Scientist: A valine sits beside a patch of alanines on the helices of our target, the small ribosomal subunit protein bS20 from Campylobacterota, with charged residues on either side.

The target sequence is: MANHKSAEKRARQTVKKTERNRFYRTRLKNISRAVRQAVEANDKEAASAAFKVANQDIHSFVSRGFLKKQTASRRVSRLAKLVNSMDKAE

The starting minibinder is: SPEDEERNREAERLLRAMIRAVRRGRLSAGELADFAISLLAIVIAGPITDEVKRLARELADLVERGARRHPDRRLAEQVLEAIRVVRRRIARQ

A model of the two together, with the target as the first chain:
């Protein structure tokens, strides 16, 4: 029979990890939404500022193990294209 | 409008939670970035109330202070730039 305290410890760690992962997923969605919102508002200054900070934040998720490098690069690239499109539309 | 009122109530709750988090201790690089982005999102989403302005200014001051002390100078400069934009948008309201 597995150690009761050992199984309890594993369960607590799993709950912590699940809650932390949900938290970071929500933040990732909000970061992307903030950049898109600034672009939709045609607020170039806010979109540029948001993108620069978002780039740093998304890559911090990679270093913490919540996002793969390749996925982070694709997300940043898509946001950069969105912001850059504001220059062409004007 | 009812949509503006709901958005501002949610902004108040979020701003108060972030202010509490900053006052509890030193922020990580990720937290500075997240709070700066959240501030931007709040001030550009639409009309904001005087209470939201007050809370946003308070958080902006706290985040700015944290950024100026943070060893990651590239992040700090980007956060400070975002805070300048936040303040300009508050002033336009």
């Amino acid at each position: 029979m597995a150690n009761h305290k050992s199984a309890e410890k594993r369960a607590r760690q799993t709950v912590k990890k699940t809650e932390r992962n949900r938290f970071y997923r929500t933040r990732l969605k909000n970061i992307s939404r903030a950049v898109r919102q600034a672009v939709e508002a045609n607020d170039k200054e806010a979109a540029s500022a948001a993108f620069k900070v978002a780039n740093q934040d998304i890559h911090s998720f990679v270093s913490r193990g919540f996002l793969k490098k390749q996925t982070a690069s694709r997300r940043v690239s898509r946001l950069a294209k969105l912001v850059n499109s504001m220059d062409k539309a004007e | 409008s009812p949509e503006d009122e709901e958005r501002n109530r949610e902004a108040e709750r979020l701003l108060r939670a972030m202010i509490r988090a900053v006052r509890r201790g030193r922020l990580s690089a990720g937290e500075l970035a997240d709070f700066a982005i959240s501030l931007l999102a709040i001030v550009i989403a639409g009309p904001i109330t005087d209470e939201v302005k007050r809370l946003a200014r308070e958080l902006a001051d706290l985040v700015e202070r944290g950024a100026r002390r943070h060893p990651d100078r590239r992040l700090a400069e980007q956060v400070l730039e975002a805070i300048r934009v936040v303040r300009r948008r508050i002033a336009r309201q």

Colleague: That valine is the target's V53, and the binder faces it with its second and fourth helices. All the structures and outcomes here are computed, not measured, so real binding may differ. Each mutant is built on the best design so far, the reference, and compared with it.

Scientist: I need a binder at least as good as the reference. Does the mutant with E31Q and R88Y clear that bar?

Colleague: No, it is predicted to fall short. In the reference, binder E31 only grazes target R27, while binder R88 forms a salt bridge with target E45. Losing that charge pair may matter, but the mutant cannot be placed reliably, and neither substitution can be singled out.

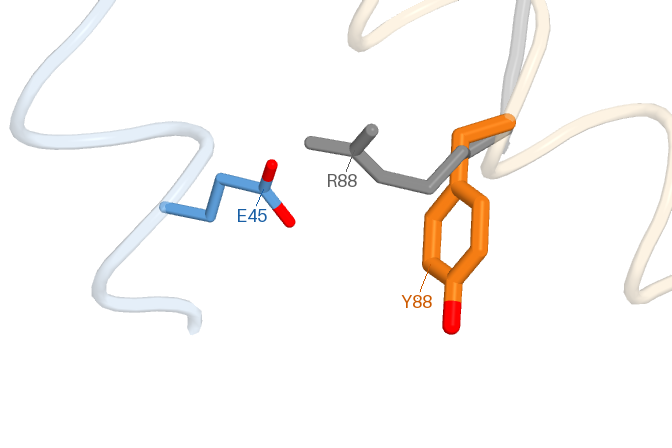
R88Y near target E45, with the old side chain gray, the new one orange and the target's residues blue. In every panel, a dashed line is a polar contact in that particular model; some don't hold up in repeat predictions, and the text doesn't count them.

Scientist: Does L75Q tend to improve or spoil binding?

Colleague: It tends to spoil predicted binding. L75, on the binder's fourth helix, rests against target Q56. Glutamine keeps that contact and hydrogen-bonds to target D57, but binder A33 loses D57 and binder L40 loses target A49. The new bond may not repay the lost packing.

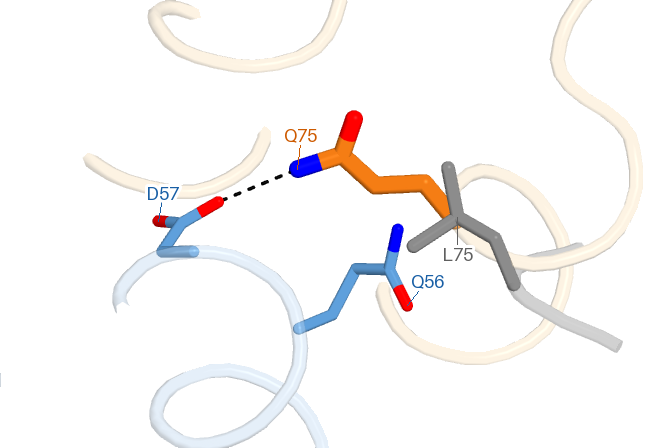
L75Q with target Q56 and D57.

Scientist: How would binding shift if the binder took on D34E and R89K?

Colleague: It is not expected to shift. Binder position 34 trades its packing and salt bridge with target R27 for a hydrogen bond to N30, and escapes the like charge of target D57. Lysine at 89 keeps the bridges to target D43 and E45, though binder V85 loses target A46. Gains and losses may cancel, and the reference stays.

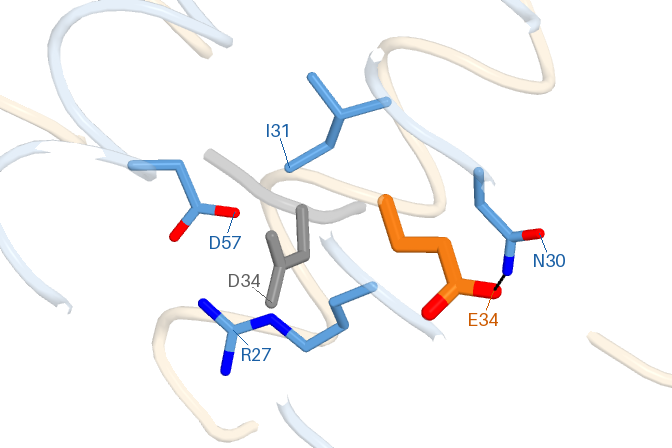
D34E with target R27, N30, I31 and D57.

Scientist: Is the A45T mutant a stronger binder?

Colleague: No, it is predicted to bind about as well. Either side chain on this turn of the second helix merely brushes target Q37, so the added hydroxyl probably has little to do.

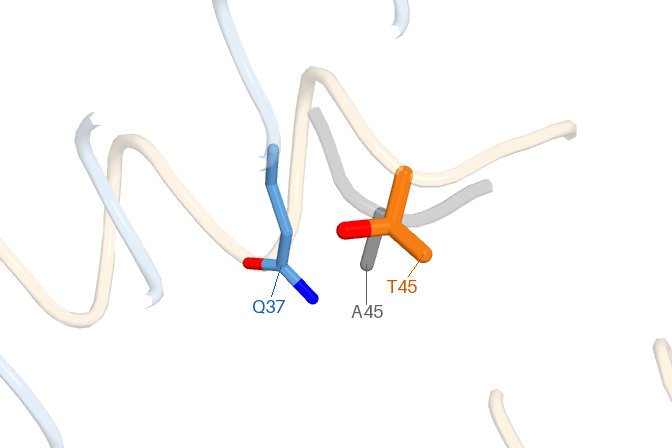
A45T beside target Q37.

Scientist: Does I37L at least match the reference?

Colleague: Yes, and the prediction has it surpassing it. Isoleucine on the second helix touches target I31 and V53, and leucine also reaches target A34 and A50. Nearby, binder L40 shifts from target A49 to A46. Leucine branches farther from the backbone, which seems to suit this hydrophobic patch. I37L is carried forward.

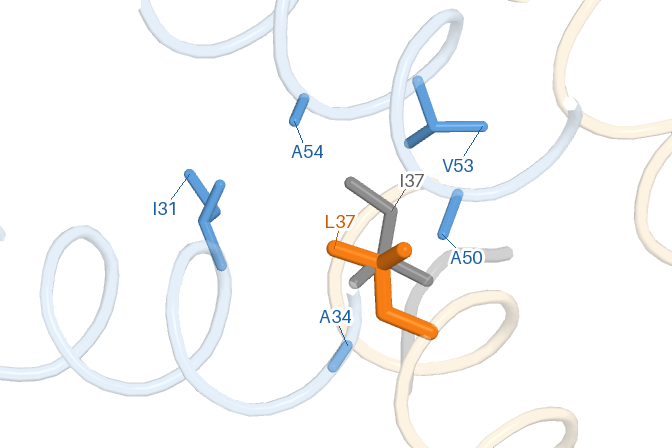
I37L among target I31, A34, A50, V53 and A54.

Scientist: Do G30D and E81W together improve or spoil binding?

Colleague: They seem to do neither in the prediction. Binder G30 skims target R27, whereas aspartate pairs with target R64 but sits near the like charge of D57. Binder E81 has no stable partner in this reference; tryptophan lies against target A49, which binder L40 also regains. Repulsion may offset those additions.

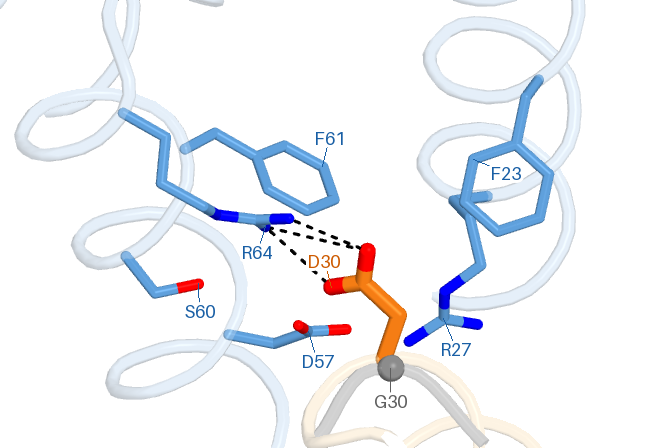
G30D with target residues including R27, D57 and R64.

Scientist: What would happen to binding with D72N and A82M?

Colleague: It is expected to weaken greatly. Binder position 72, in a loop, has no lasting contact either way. At 82, on the fourth helix, methionine presses against target A49 and V53, which alanine hardly reaches. Binder I44 gains target A41, but binder R89 loses its bridge to E45. The bulk may wedge the helices apart, though D72N could also contribute.

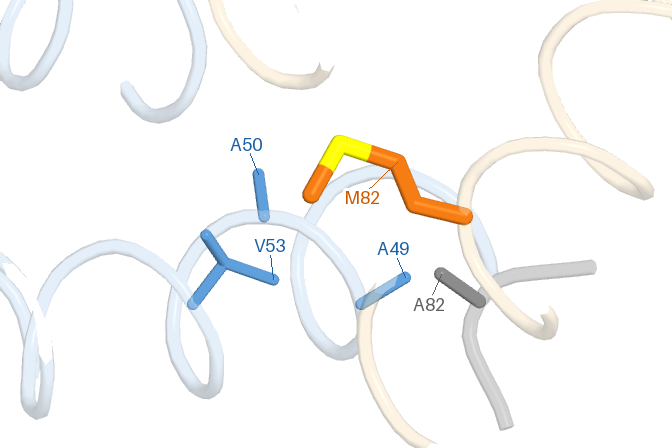
A82M with target A49, A50 and V53.

Scientist: Does E81Y make a stronger binder?

Colleague: No, its modelled binding is about the same. Tyrosine lies against target A49 and K52, where glutamate has no settled contact. As with tryptophan, extra aromatic contact here appears to buy little.

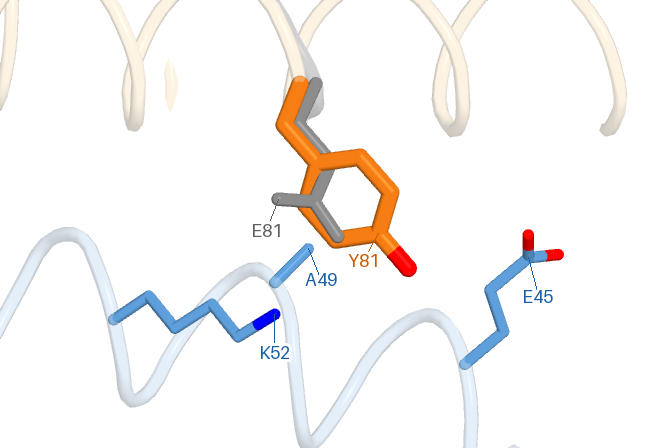
E81Y with target E45, A49 and K52.

Scientist: Is the L37S mutant at least as good as the reference?

Colleague: No, it is predicted to fall far short. Serine loses target A50 and scarcely reaches I31, A34 and V53, while binder L40 loses target A46. A small polar group probably leaves the hydrophobic centre unfilled.

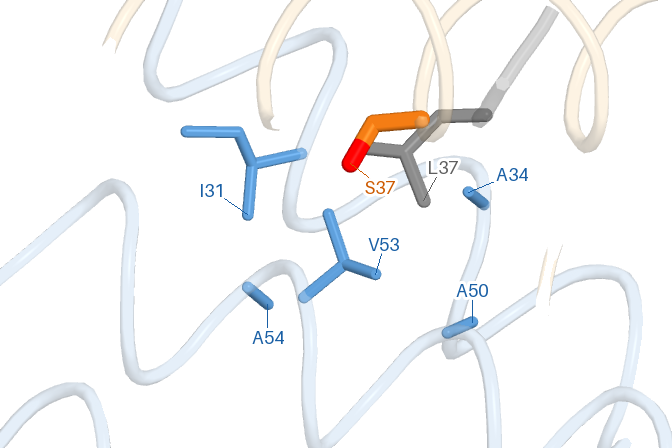
L37S among target I31, A34, A50, V53 and A54.

Scientist: Would R88V tend to help or harm binding?

Colleague: It tends to harm computed binding. The salt bridge to target E45 goes, valine finds no consistent partner, and the binder sits differently. Together with the tyrosine mutant, this suggests that arginine's reach and charge help position the fourth helix.

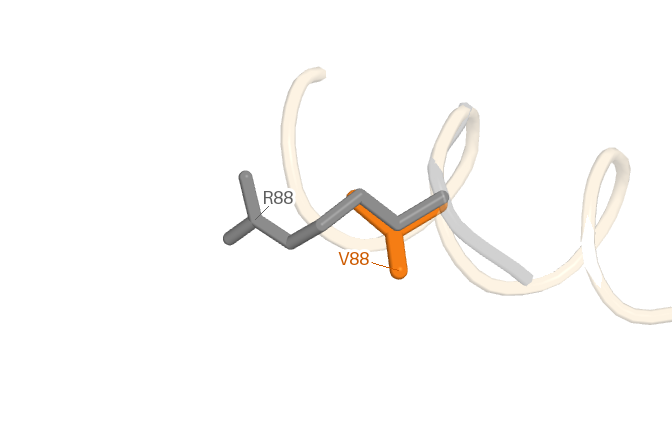
R88V, with the old binder laid onto the new pose and no target residue close enough to draw.

Scientist: How would binding respond to I44V with Q78A?

Colleague: It is expected to strengthen. Binder I44 touches target Q37 and A38, while valine meets A38, A41 and D43. Alanine at 78 keeps glutamine's contacts with target K52 and V53. Binder L40 also gains target A49, and binder E81 gains K52. Smaller side chains may let the helices settle closer, but the credit belongs to the pair. Both substitutions join the reference.

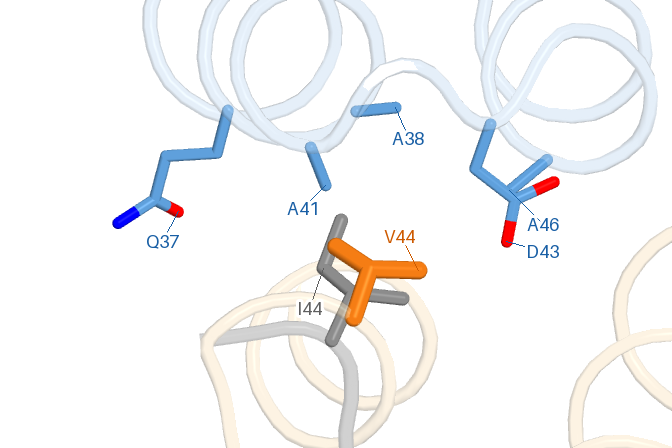
I44V with target Q37, A38, A41, D43 and A46.

Scientist: Is the R89E mutant stronger?

Colleague: No, it is predicted to be a far weaker binder. Binder R89 bridges to target D43 and E45, and with glutamate no dependable arrangement emerges. Putting a negative charge beside those acids plausibly turns attraction into repulsion.

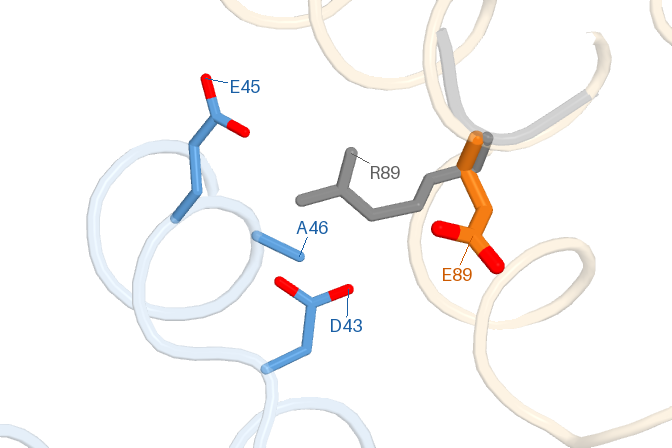
R89E laid onto the earlier design's pose, with target D43, E45 and A46.

Scientist: Does L40F with A78F clear the bar set by the reference?

Colleague: No, it falls short in the prediction. Binder L40 covers target A46, A49 and A50, and binder A78 meets K52 and V53. The mutant docks differently, with neither phenylalanine holding a contact. The rings may be too bulky, although either could be responsible.

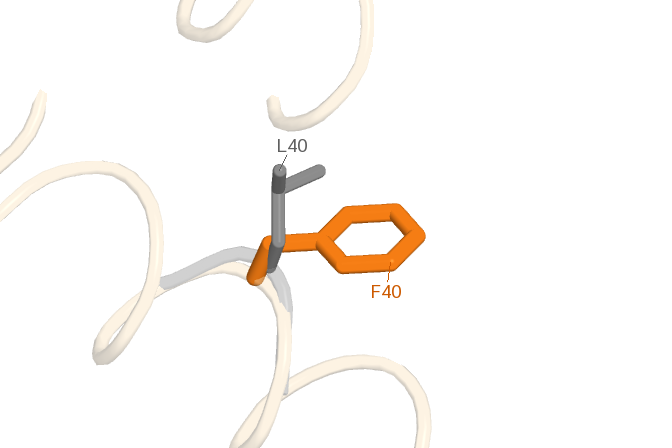
L40F, with the old binder laid onto the new pose and no target residue near enough to show.

Scientist: Does V44S improve binding or spoil it?

Colleague: It is predicted to spoil it. Serine hydrogen-bonds to target D43 but gives up valine's packing against A38, A41 and D43. Nonpolar contact seems worth more here than that bond.

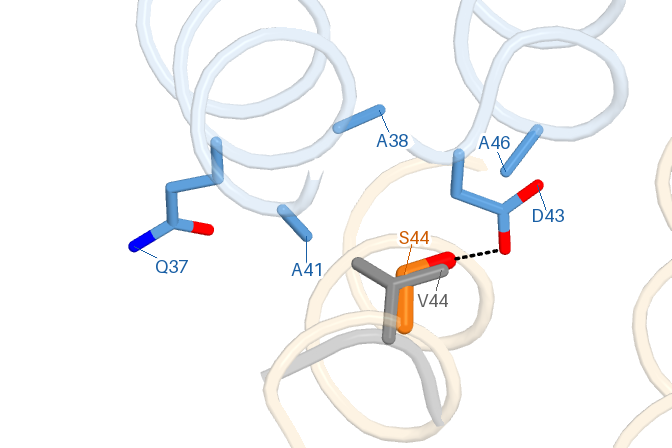
V44S with target Q37, A38, A41, D43 and A46.

Scientist: How would binding shift with A78H?

Colleague: Predicted binding would probably not shift. Histidine meets target K52 and V53 just as alanine does, so this position evidently has some room.

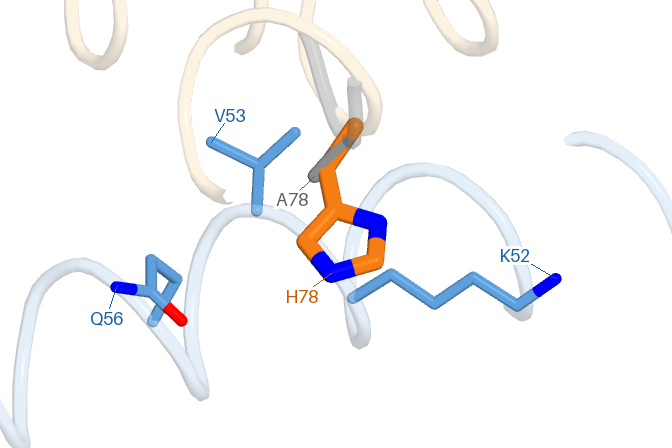
A78H with target K52, V53 and Q56.

Scientist: Is A78L a stronger binder, then?

Colleague: No, it is modelled as binding about as well. Leucine keeps target K52 and swaps V53 for Q56. Binder V44 gains target Q37 and binder R74 hydrogen-bonds to Q56, but binder E81 leaves K52 and binder R89 loses its E45 bridge. These changes may balance, and alanine stays.

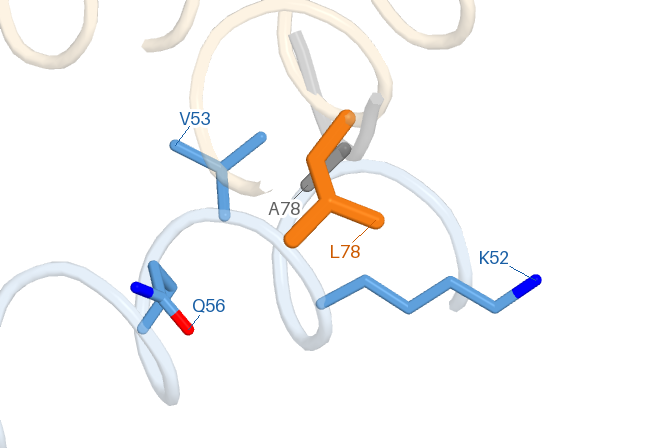
A78L with target K52, V53 and Q56.

Scientist: Does L14E measure up to the reference?

Colleague: Yes, and it is predicted to surpass it. L14, on the binder's first helix, has no regular target partner, whereas glutamate forms a salt bridge with target R33. Binder D34 and S38 also gain hydrogen bonds to target N30, so the charge pair may steady this edge of the interface. L14E is kept.

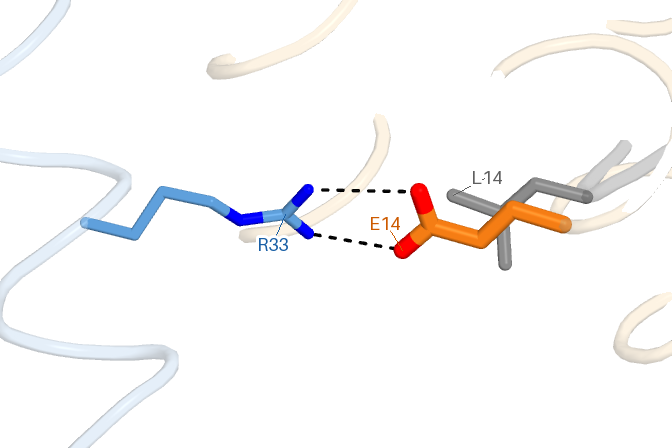
L14E beside target R33.

Scientist: Which design is best overall?

Colleague: The one carrying L14E, I37L, I44V and Q78A. It is predicted to bind far better than the start, with a confidently modelled interface.

Its sequence is: SPEDEERNREAERELRAMIRAVRRGRLSAGELADFALSLLAIVVAGPITDEVKRLARELADLVERGARRHPDRRLAEAVLEAIRVVRRRIARQ

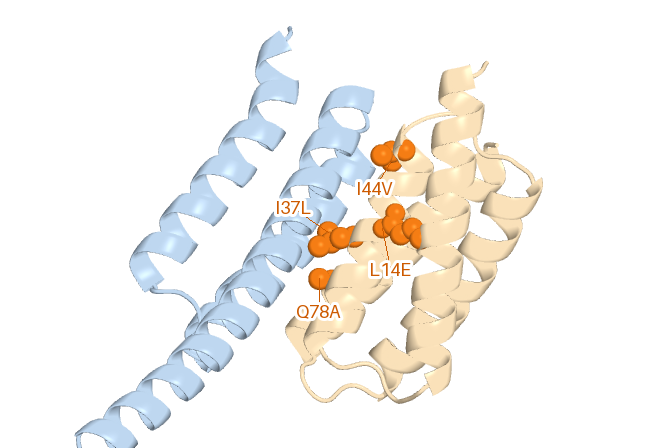
The whole final complex, with the target pale blue, the binder pale orange and side chains that differ from the start as orange spheres.

Scientist: So what does this target want from a binder?

Colleague: The predictions favor a snug hydrophobic centre flanked by complementary charges. On the binder's second helix, that means leucine at 37 against target I31, A34, A50 and V53, leucine at 40 over target A46, A49 and A50, and a compact nonpolar residue at 44. On the fourth helix, leucine is preferred to glutamine at 75, while 78 accepts alanine, histidine or leucine.

At one edge they favor positive binder residues facing target D43 and E45: arginine at 88, and arginine or perhaps lysine at 89. At the other they favor binder E14 for target R33, with binder D34 and S38 hydrogen-bonding to target N30.

They argue against serine at binder position 37 or 44, removing the charge at 88, and reversing it at 89. Methionine at 82 and phenylalanines at 40 and 78 also look risky, though that evidence comes only from paired substitutions.